An aspartate on one helix of the target, a bacterial HigA family addiction module antidote protein, faces the CDR2 loop of a 122-residue nanobody. Around it lie more acidic side chains, a hydrophobic patch and a glycine-containing loop.

Target sequence: MKDLQDMVHGRKTRPAHPGEVISDILEDLEMTQTNFAEILGVSRRTVNEIIQGRRPVTVDMAIRIGKALGNGPQLWLNLQQKVDIWDAIQAHEEDYSKVTTIAS

Starting nanobody sequence: EVQLVESGGGVVQPGGSLRLSCAASGFTIRVSLMYWYRQAAGIERELIASIFARSSIEYADSVKGRFTISRDNSENTMYLQMNSLRAEDTGLYYCVKDDLDGDVLRIAEDVWGQGTLVTVSS

Predicted structure:
Amino acid sequence: MKDLQDMVHGRKTRPAHPGEVISDILEDLEMTQTNFAEILGVSRRTVNEIIQGRRPVTVDMAIRIGKALGNGPQLWLNLQQKVDIWDAIQAHEEDYSKVTTIAS
Amino acid sequence: EVQLVESGGGVVQPGGSLRLSCAASGFTIRVSLMYWYRQAAGIERELIASIFARSSIEYADSVKGRFTISRDNSENTMYLQMNSLRAEDTGLYYCVKDDLDGDVLRIAEDVWGQGTLVTVSS
């Protein structure tokens, strides 16, 4: 997965949560959250919480979503990881800035 | 077989516009992470735009505000609308499919089209 903001200028805005991408895909497919949850074998609440950005995409969910959509788990895990890294840096920037690089 | 065919390149004057097309076959573009790259003579390939969904579109600073990536899922085709073209935009333009989708047990390489030539001449 390529990320232009990370590669060229360092990221300046929060990456899209996997739930935003899932919401866009479901809208395009004209599929309800309920029907998607049935396909995934999970509760509608789980799907809704992921779409709302309140629940992370776990490895289990990435495998289920990747199978259902035919695009595999790794794209979904990479999206979640980018958000998690962003959120961690925003919350703990001062602590991380104290970590020194061992070699140059 | 996964295939990508670019078209729409040509010769334009500075300030002009072109729309590139990338026809995809062997996979569904709707759920795929796709890229546009370009390469000027003697220079490394440059990643200029990416699309996964409407909420996941990114551009290189060199093209932001001038180029627009989009797709038509019913035609399984990705587009690059290029406006306000400059001489530095001259190059071979490739569409690319990311290698991270598909079978969970395999990691495939990125799939590249053959490219379409864009020449911006004064």

All structures and binding effects here are computed rather than measured. Numbering runs sequentially along each chain and follows no antibody scheme.

That aspartate is target Asp24, and in the starting model it meets binder Arg54 and Ser55. Binder Phe52 rests on the hydrophobic patch, CDR1 reaches target Asp28 and Leu29, and CDR3 lies along target Asn71 to Leu75. Each trial makes substitutions in the parent sequence, meaning the best binder so far.

## Trial 1: CDR1 and CDR2

What does Tyr35Leu + Arg54Tyr + Glu58Ser do to affinity for the target? It lowers predicted affinity sharply. In the parent sequence, Tyr35 hydrogen-bonds to the backbone of target Lys2, Arg54 forms salt bridges with target Asp24 and Glu27, and Glu58 pairs with target Arg11. The variant cannot be placed reliably. Losing complementary charges is a plausible cause, though no single substitution can be blamed.

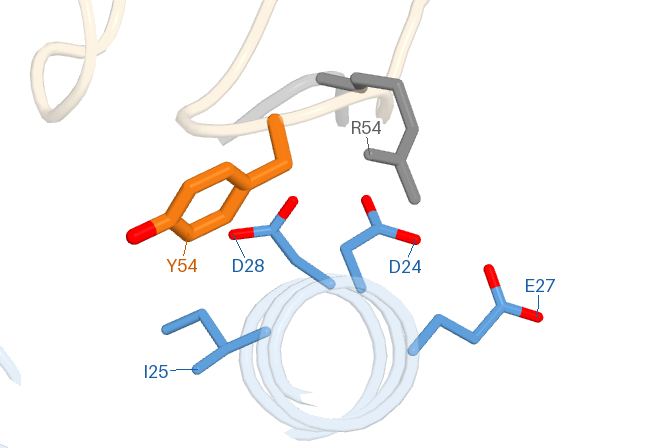
Arg54Tyr near target Asp24, Glu27 and Asp28, with the old side chain gray, the new one orange and target residues blue. Each close-up shows one of several predicted models, with close polar atoms joined by dashes; the discussion ignores those that don't recur across predictions.

## Trial 2: All three loops

Does Arg30Lys + Phe52Leu + Leu100Val loosen the binder's hold? No, the modelled hold is about the same. Lys30 keeps target Leu29 but loses the salt bridge to target Asp28. Leu52 keeps target Val21 and Leu75 while giving up Trp76 and Leu79, and Val100 trades target Met1 for Asn71. The remaining hydrophobic contacts seem to suffice, but without a gain nothing is carried forward.

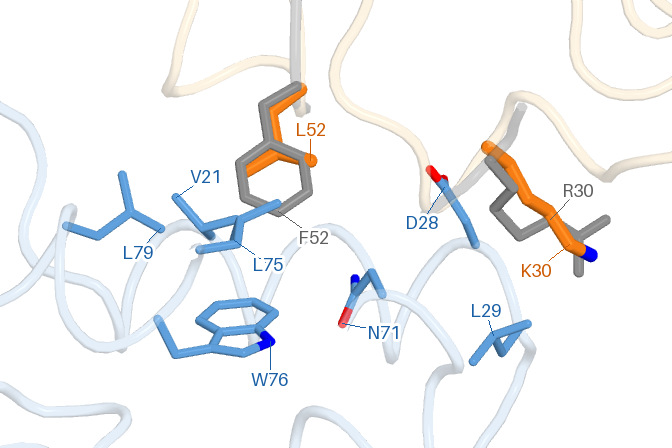
Phe52Leu and Arg30Lys with target Val21, Asp28, Leu29 and Leu75.

## Trial 3: Position 98

Is Asp98Tyr, in CDR3, bad news for binding? It is predicted to be neither good nor bad. The aspartate hydrogen-bonds to the backbone of target Met1, whereas the tyrosine lies against target Leu75 and bonds to Asn78. Binder Leu33 and Tyr35 lose contact with the target's N-terminus, so gains and losses may cancel.

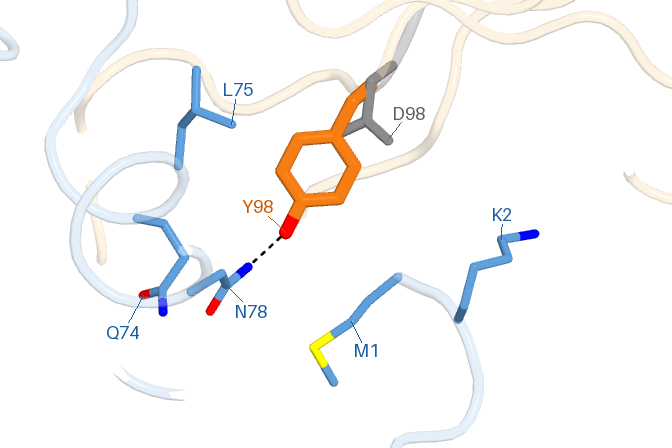
Asp98Tyr among target Met1, Lys2, Leu75 and Asn78.

## Trial 4: CDR2 and CDR3

Does Arg54Gly + Asp98Tyr + Gly102Arg make the nanobody bind better? No, predicted binding is far worse, and the modelled complex is unreliable. Asp98Tyr alone is tolerated, which casts suspicion on its companions. Gly54 cannot form the salt bridges to target Asp24 and Glu27, and Arg102 adds bulk where glycine only brushes target Asn71 and Gly72.

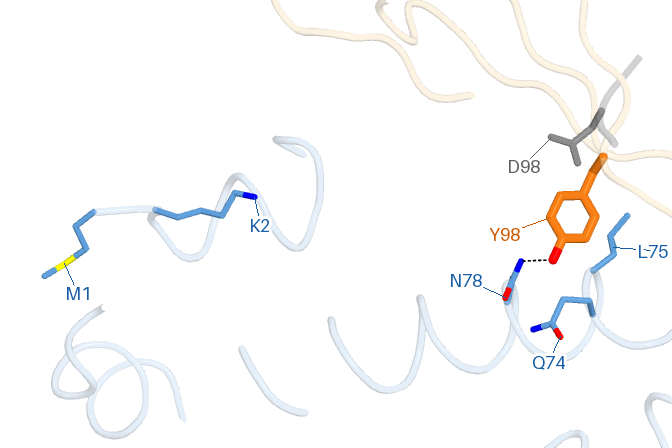
Asp98Tyr shown with target Met1, Gln74, Leu75 and Asn78.

## Trial 5: Positions 28 and 52

How does Thr28Asp + Phe52Leu affect affinity? It raises predicted affinity greatly, and the variant becomes the parent sequence. In CDR1, the binder's new Asp28 grazes target Leu29, where threonine has no steady contact. Leu52 again holds target Val21 and Leu75 without reaching Trp76 or Leu79.

Elsewhere, the target's own Asp28 gains a backbone hydrogen bond from binder Arg30 and a salt bridge with binder Arg71, while binder Leu33 leaves target Leu75. The benefit may therefore come from better seating against the acidic helix. Neither substitution is tested alone, so the credit stays with the pair.

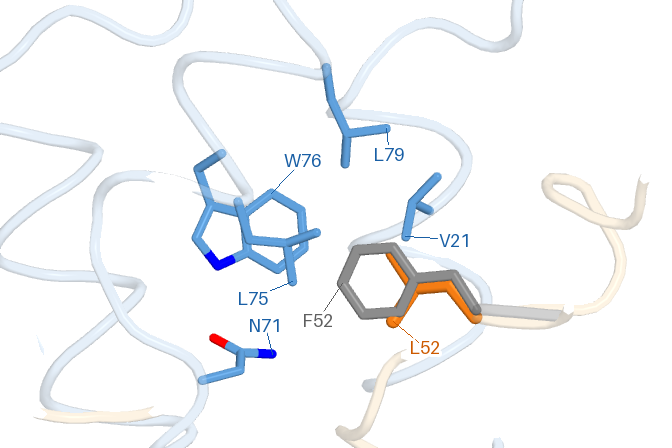
Phe52Leu beside target Val21, Leu75, Trp76 and Leu79.

## Trial 6: Position 56

Does Ser56Asp, in CDR2, weaken the hold on the target? No, the computed hold becomes firmer, and the substitution joins the parent sequence. Serine only skims target Val21, and aspartate skims Val21 and Leu79. These contacts do not explain the gain, although attraction to nearby target Lys82 is one possibility.

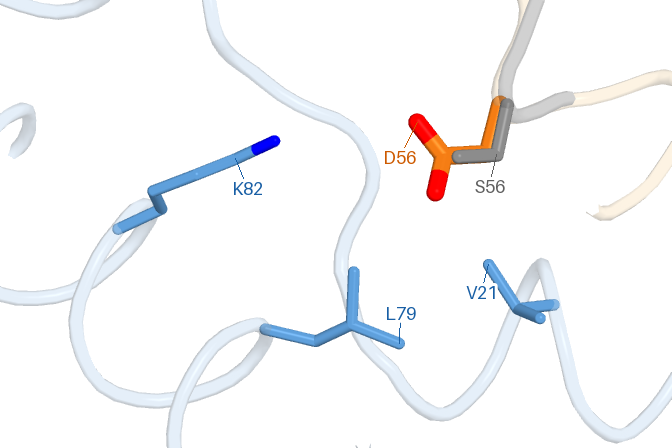
Ser56Asp near target Val21, Leu79 and Lys82.

## Trial 7: Positions 100 and 101

Is Leu100Asn + Asp101Thr harmful to binding? No, the prediction shows neither harm nor benefit. Asn100 retains leucine's contact with target Leu75 and adds a hydrogen bond to the backbone of target Asn71, while position 101 stays in light contact with that loop. Binder Tyr35 and Leu47 lose contacts at the target's N-terminus, perhaps offsetting the new bond.

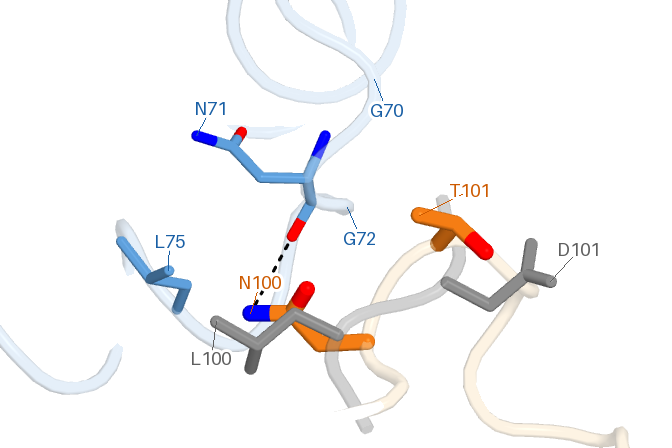
Leu100Asn and Asp101Thr alongside target Gly70, Asn71, Gly72 and Leu75.

## Trial 8: Positions 53 and 102

Does Ala53Tyr + Gly102Ser improve binding? No, binding is expected to be much worse, and no dependable arrangement emerges. In the parent sequence, the small Ala53 fits against target Val21 and Asp24, and Gly102 skirts target Asn71 to Pro73. A tyrosine ring probably crowds the helix, but the serine's share cannot be separated out.

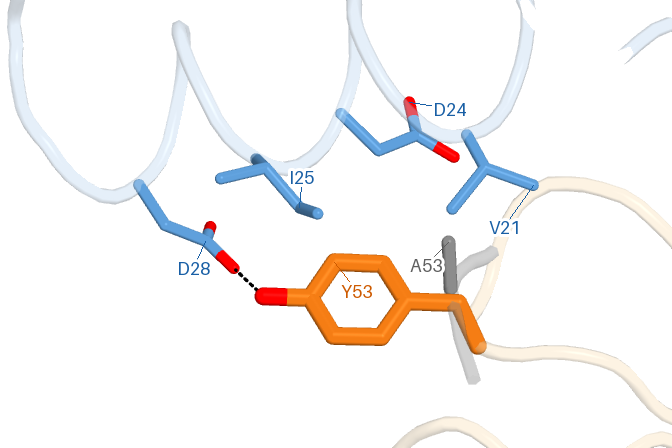
Ala53Tyr with target Val21, Asp24, Ile25 and Asp28.

## Trial 9: Positions 101 and 102

What does Asp101Ser + Gly102Asp do to affinity? Nothing meaningful, as predicted affinity holds steady. Both CDR3 positions start with only glancing contacts. Ser101 now makes a backbone-to-backbone hydrogen bond with target Gly72, and Asp102 leans on target Gly70. Extra contacts along this loop apparently need not bring a net gain.

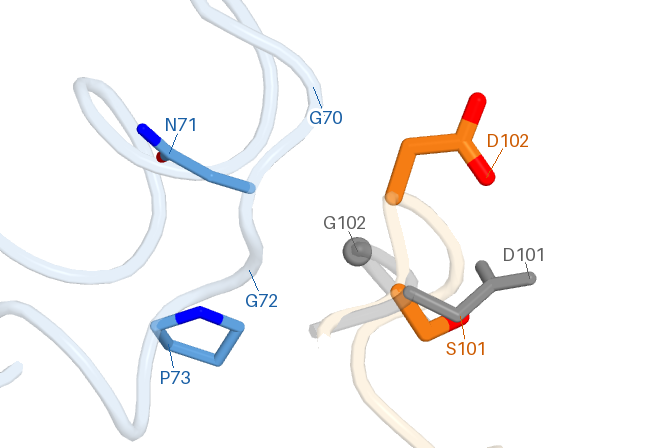
Asp101Ser and Gly102Asp along target Gly70 to Pro73.

## Trial 10: Position 101

Does Asp101Thr alone reduce the binder's hold? No, the modelled hold is essentially unaffected. Aspartate grazes target Gly72, and threonine lightly touches Gly70 through Gly72. With no salt bridge to lose, the negative charge appears dispensable.

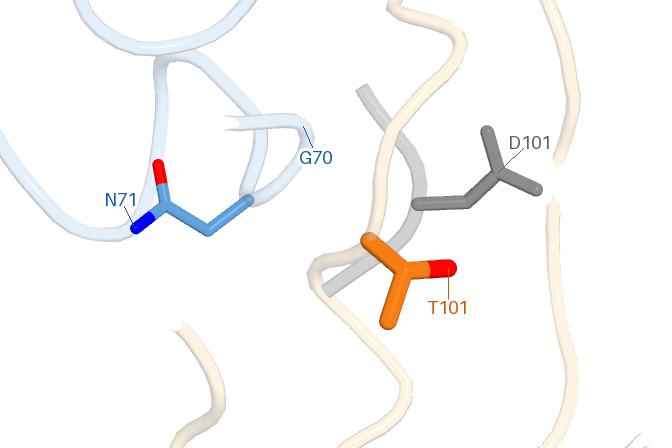
Asp101Thr next to target Gly70 and Asn71.

## Trial 11: Position 100

Is Leu100Asn alone bad for binding? No, it is predicted to be roughly neutral. Leucine's packing against target Leu75 gives way to faint contacts with target Met1, Gly70, Asn71 and Leu75. Binder Asp101 gains a backbone hydrogen bond with target Gly72, which may compensate.

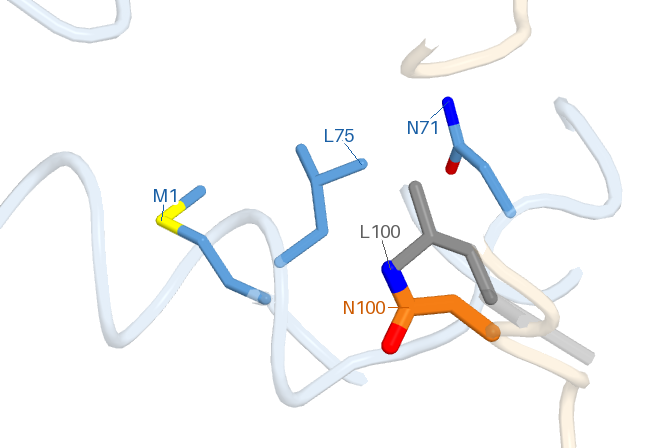
Leu100Asn amid target Met1, Asn71 and Leu75.

## Trial 12: CDR1 and CDR3

Does Arg30Lys + Val31Asn + Leu100Gln strengthen binding? No, computed binding falls steeply. In the parent sequence, Arg30 lies across target Asp28 and Leu29, Val31 bonds through its backbone to target Asn71, and Leu100 covers target Leu75. The variant has no trustworthy placement. Since earlier trials tolerate Lys30 and a polar residue at 100, Val31Asn is the likeliest cause, though it is not isolated.

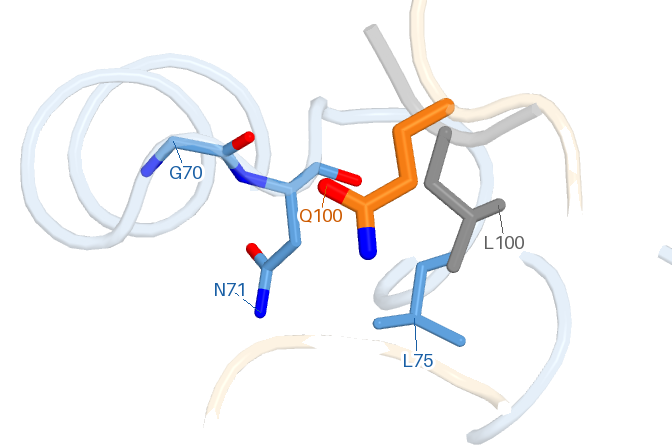
Leu100Gln, with the variant laid onto the earlier design's pose, near target Gly70, Asn71 and Leu75.

## Trial 13: Position 35

What happens to affinity with Tyr35Arg, in CDR1? Predicted affinity hardly moves. Tyrosine packs against target Lys2 and bonds to its backbone, while arginine finds no steady partner. The nanobody shifts, losing contacts with target Met1, Lys2 and Leu4 but gaining them at Leu29, Gly72 and Pro73. The grip on the target's N-terminus thus seems exchangeable.

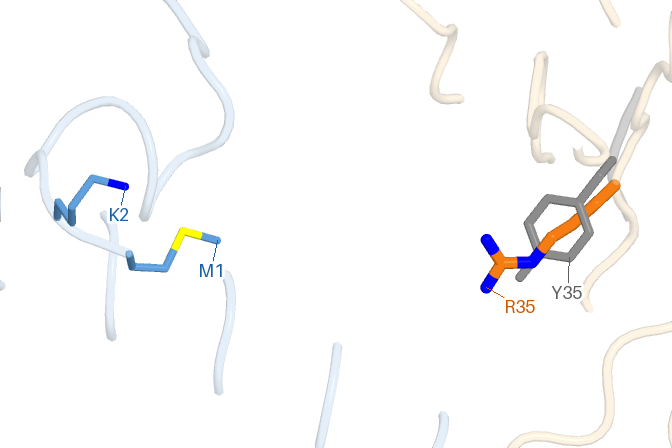
Tyr35Arg with target Met1 and Lys2.

## Trial 14: Three charged positions

Does Arg30Trp + Glu58Leu + Asp98Glu loosen the hold? Yes, the predicted hold is greatly reduced. Trp30 meets target Ile25 in place of Asp28 and Leu29, Leu58 loses the salt bridge to target Arg11, and Glu98 pairs with target Lys82 instead of Lys2. The nanobody moves, and its Val31 loses the backbone bond to target Asn71. New contacts, including binder Asp56 with target Arg11, apparently fail to compensate.

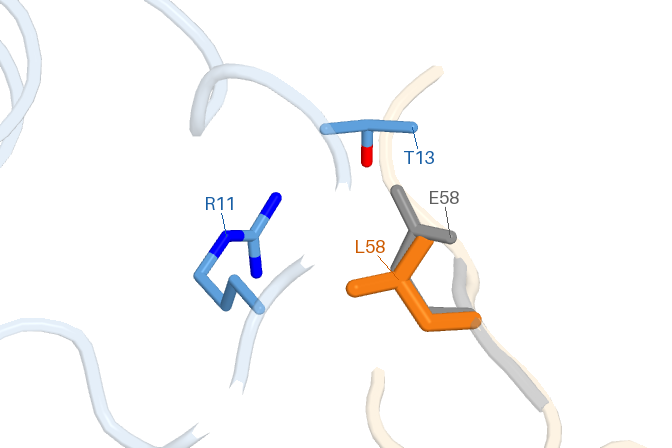
Glu58Leu near target Arg11 and Thr13, with the old binder laid onto the new pose.

## Trial 15: Positions 99 to 101

Is Asp99Gly + Leu100Asn + Asp101Thr bad news for binding? No, the prediction is good news, and all three enter the parent sequence. Asn100 leaves target Leu75 for light contacts around Asn71, and Thr101 forms a backbone hydrogen bond with target Gly72. Binder Val31 gains target Leu29 and binder Leu52 gains target Ile25, while polar contacts to target Lys2 are lost.

Trial 7 differs only in lacking Asp99Gly, so the glycine makes the difference in this combination. Position 99 has no steady target contact before or after. Added flexibility or the removal of a charge may let CDR3 settle differently.

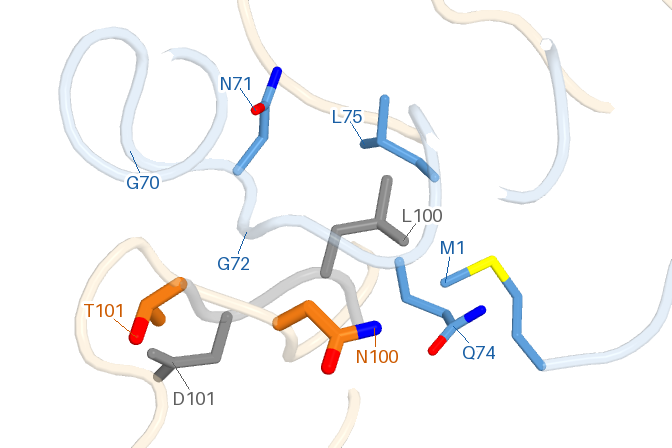
Leu100Asn and Asp101Thr with target Gly70 to Gly72, Gln74 and Leu75.

## Trial 16: Positions 31 and 50

Does Val31Leu + Ser50Asn make the nanobody bind better? No, it is predicted to bind worse. Leu31 keeps valine's contacts with target Leu29, Leu69 and Asn71, and Asn50, like serine, scarcely reaches target Leu4. Binder Leu52 loses target Ile25, however, suggesting that extra bulk at either position disturbs neighboring packing.

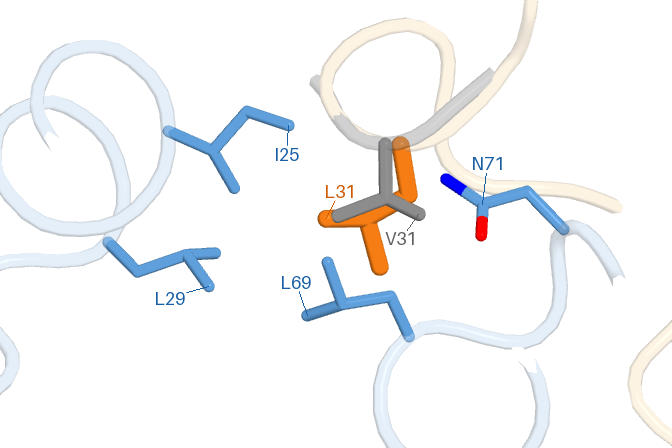
Val31Leu among target Ile25, Leu29, Leu69 and Asn71.

## Trial 17: Position 55

What does Ser55Gly do to affinity? It lowers predicted affinity by a large margin. This CDR2 serine hydrogen-bonds to target Asp24 through both backbone and side chain, and glycine retains only the backbone bond. The hydroxyl, a good donor to a carboxylate, is probably the key loss, although glycine may also make the loop floppier.

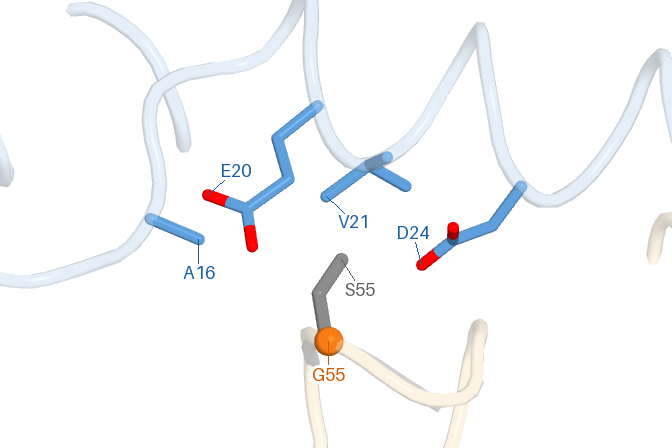
Ser55Gly beside target Glu20, Val21 and Asp24.

## Trial 18: Positions 54 and 101

Does Arg54Ser + Thr101Val weaken the binder's hold? Yes, the modelled hold is reduced. Arginine's salt bridges to target Asp24, Glu27 and Asp28 give way to a serine hydrogen bond with Asp24. Val101 preserves the backbone bond to target Gly72, so the lost positive charge is the likelier cause. New contacts with target Lys2 and Ile63 seem insufficient to offset it.

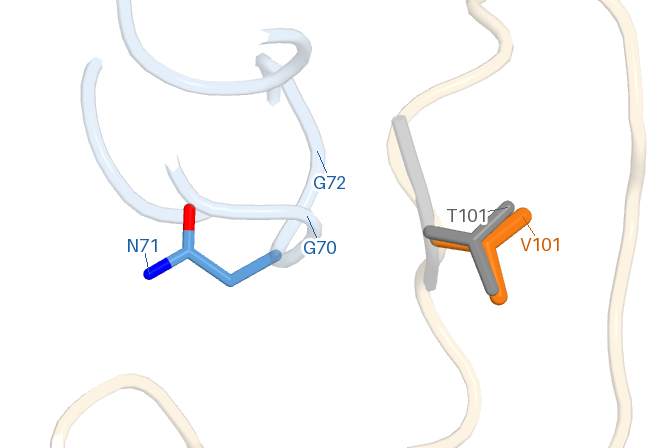
Thr101Val against target Gly70, Asn71 and Gly72.

## Trial 19: Positions 100 and 102

Is Asn100Tyr + Gly102His bad for binding? Yes, predicted binding is worse. Tyr100 presses on target Gly70 to Gly72, which asparagine only brushes, while His102 keeps just a faint contact with target Lys67. Binder Thr101 loses its backbone bond to target Gly72, possibly because the larger rings hold the two loops apart.

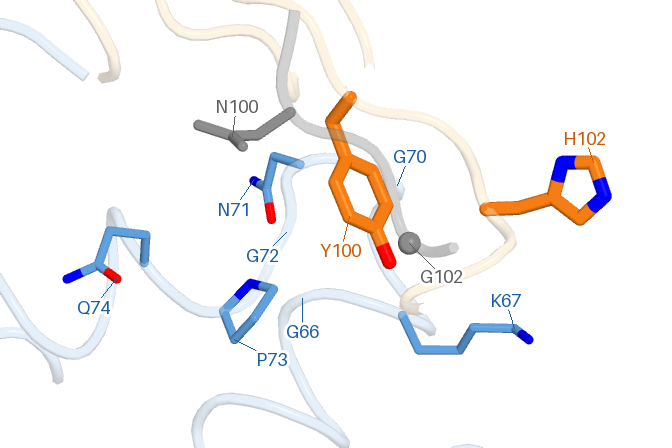
Asn100Tyr and Gly102His near target Lys67 and Gly70 to Gln74.

## What the target wants

The best design is that of trial 15, carrying Thr28Asp + Phe52Leu + Ser56Asp + Asp99Gly + Leu100Asn + Asp101Thr. It is predicted to bind far better than the start, with a confidently modelled interface.

Final nanobody sequence: EVQLVESGGGVVQPGGSLRLSCAASGFDIRVSLMYWYRQAAGIERELIASILARSDIEYADSVKGRFTISRDNSENTMYLQMNSLRAEDTGLYYCVKDGNTGDVLRIAEDVWGQGTLVTVSS

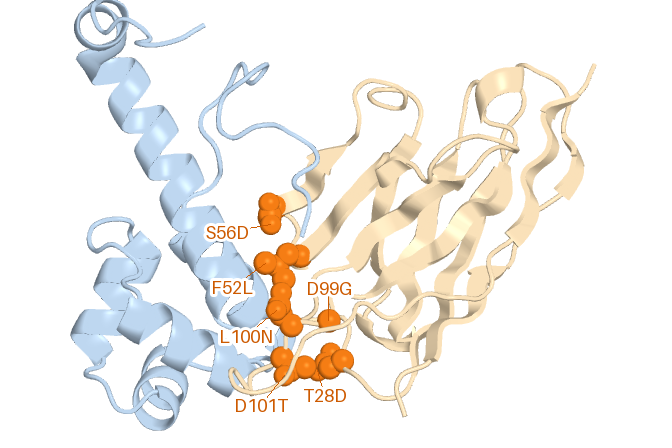
The final complex, with the target pale blue, the binder pale orange and side chains that differ from the start as orange spheres.

The predictions favor a CDR2 matched to the target's acidic helix: a serine hydroxyl at binder position 55 for target Asp24, arginine at 54 for the surrounding carboxylates, and a small residue at 53. Binder Val31 and Leu52 supply modest hydrophobic side chains for target Val21, Ile25, Leu29 and Leu69, while binder Arg30 meets target Asp28 and binder Glu58 pairs with target Arg11 and Lys82. Among these, only Ser55 is tested alone, and the rest are inferred from combinations.

At the binder's periphery, the predictions favor aspartate at 56, aspartate at 28 together with Leu52, and glycine at 99 alongside Asn100 and Thr101. Positions 35, 98, 100 and 101 tolerate some variety. The changes to avoid, on the same computed evidence, are removing the hydroxyl at 55, stripping the charges at 54 and 58, making 31 larger or polar, and placing large rings at 53 or at 100 and 102 together.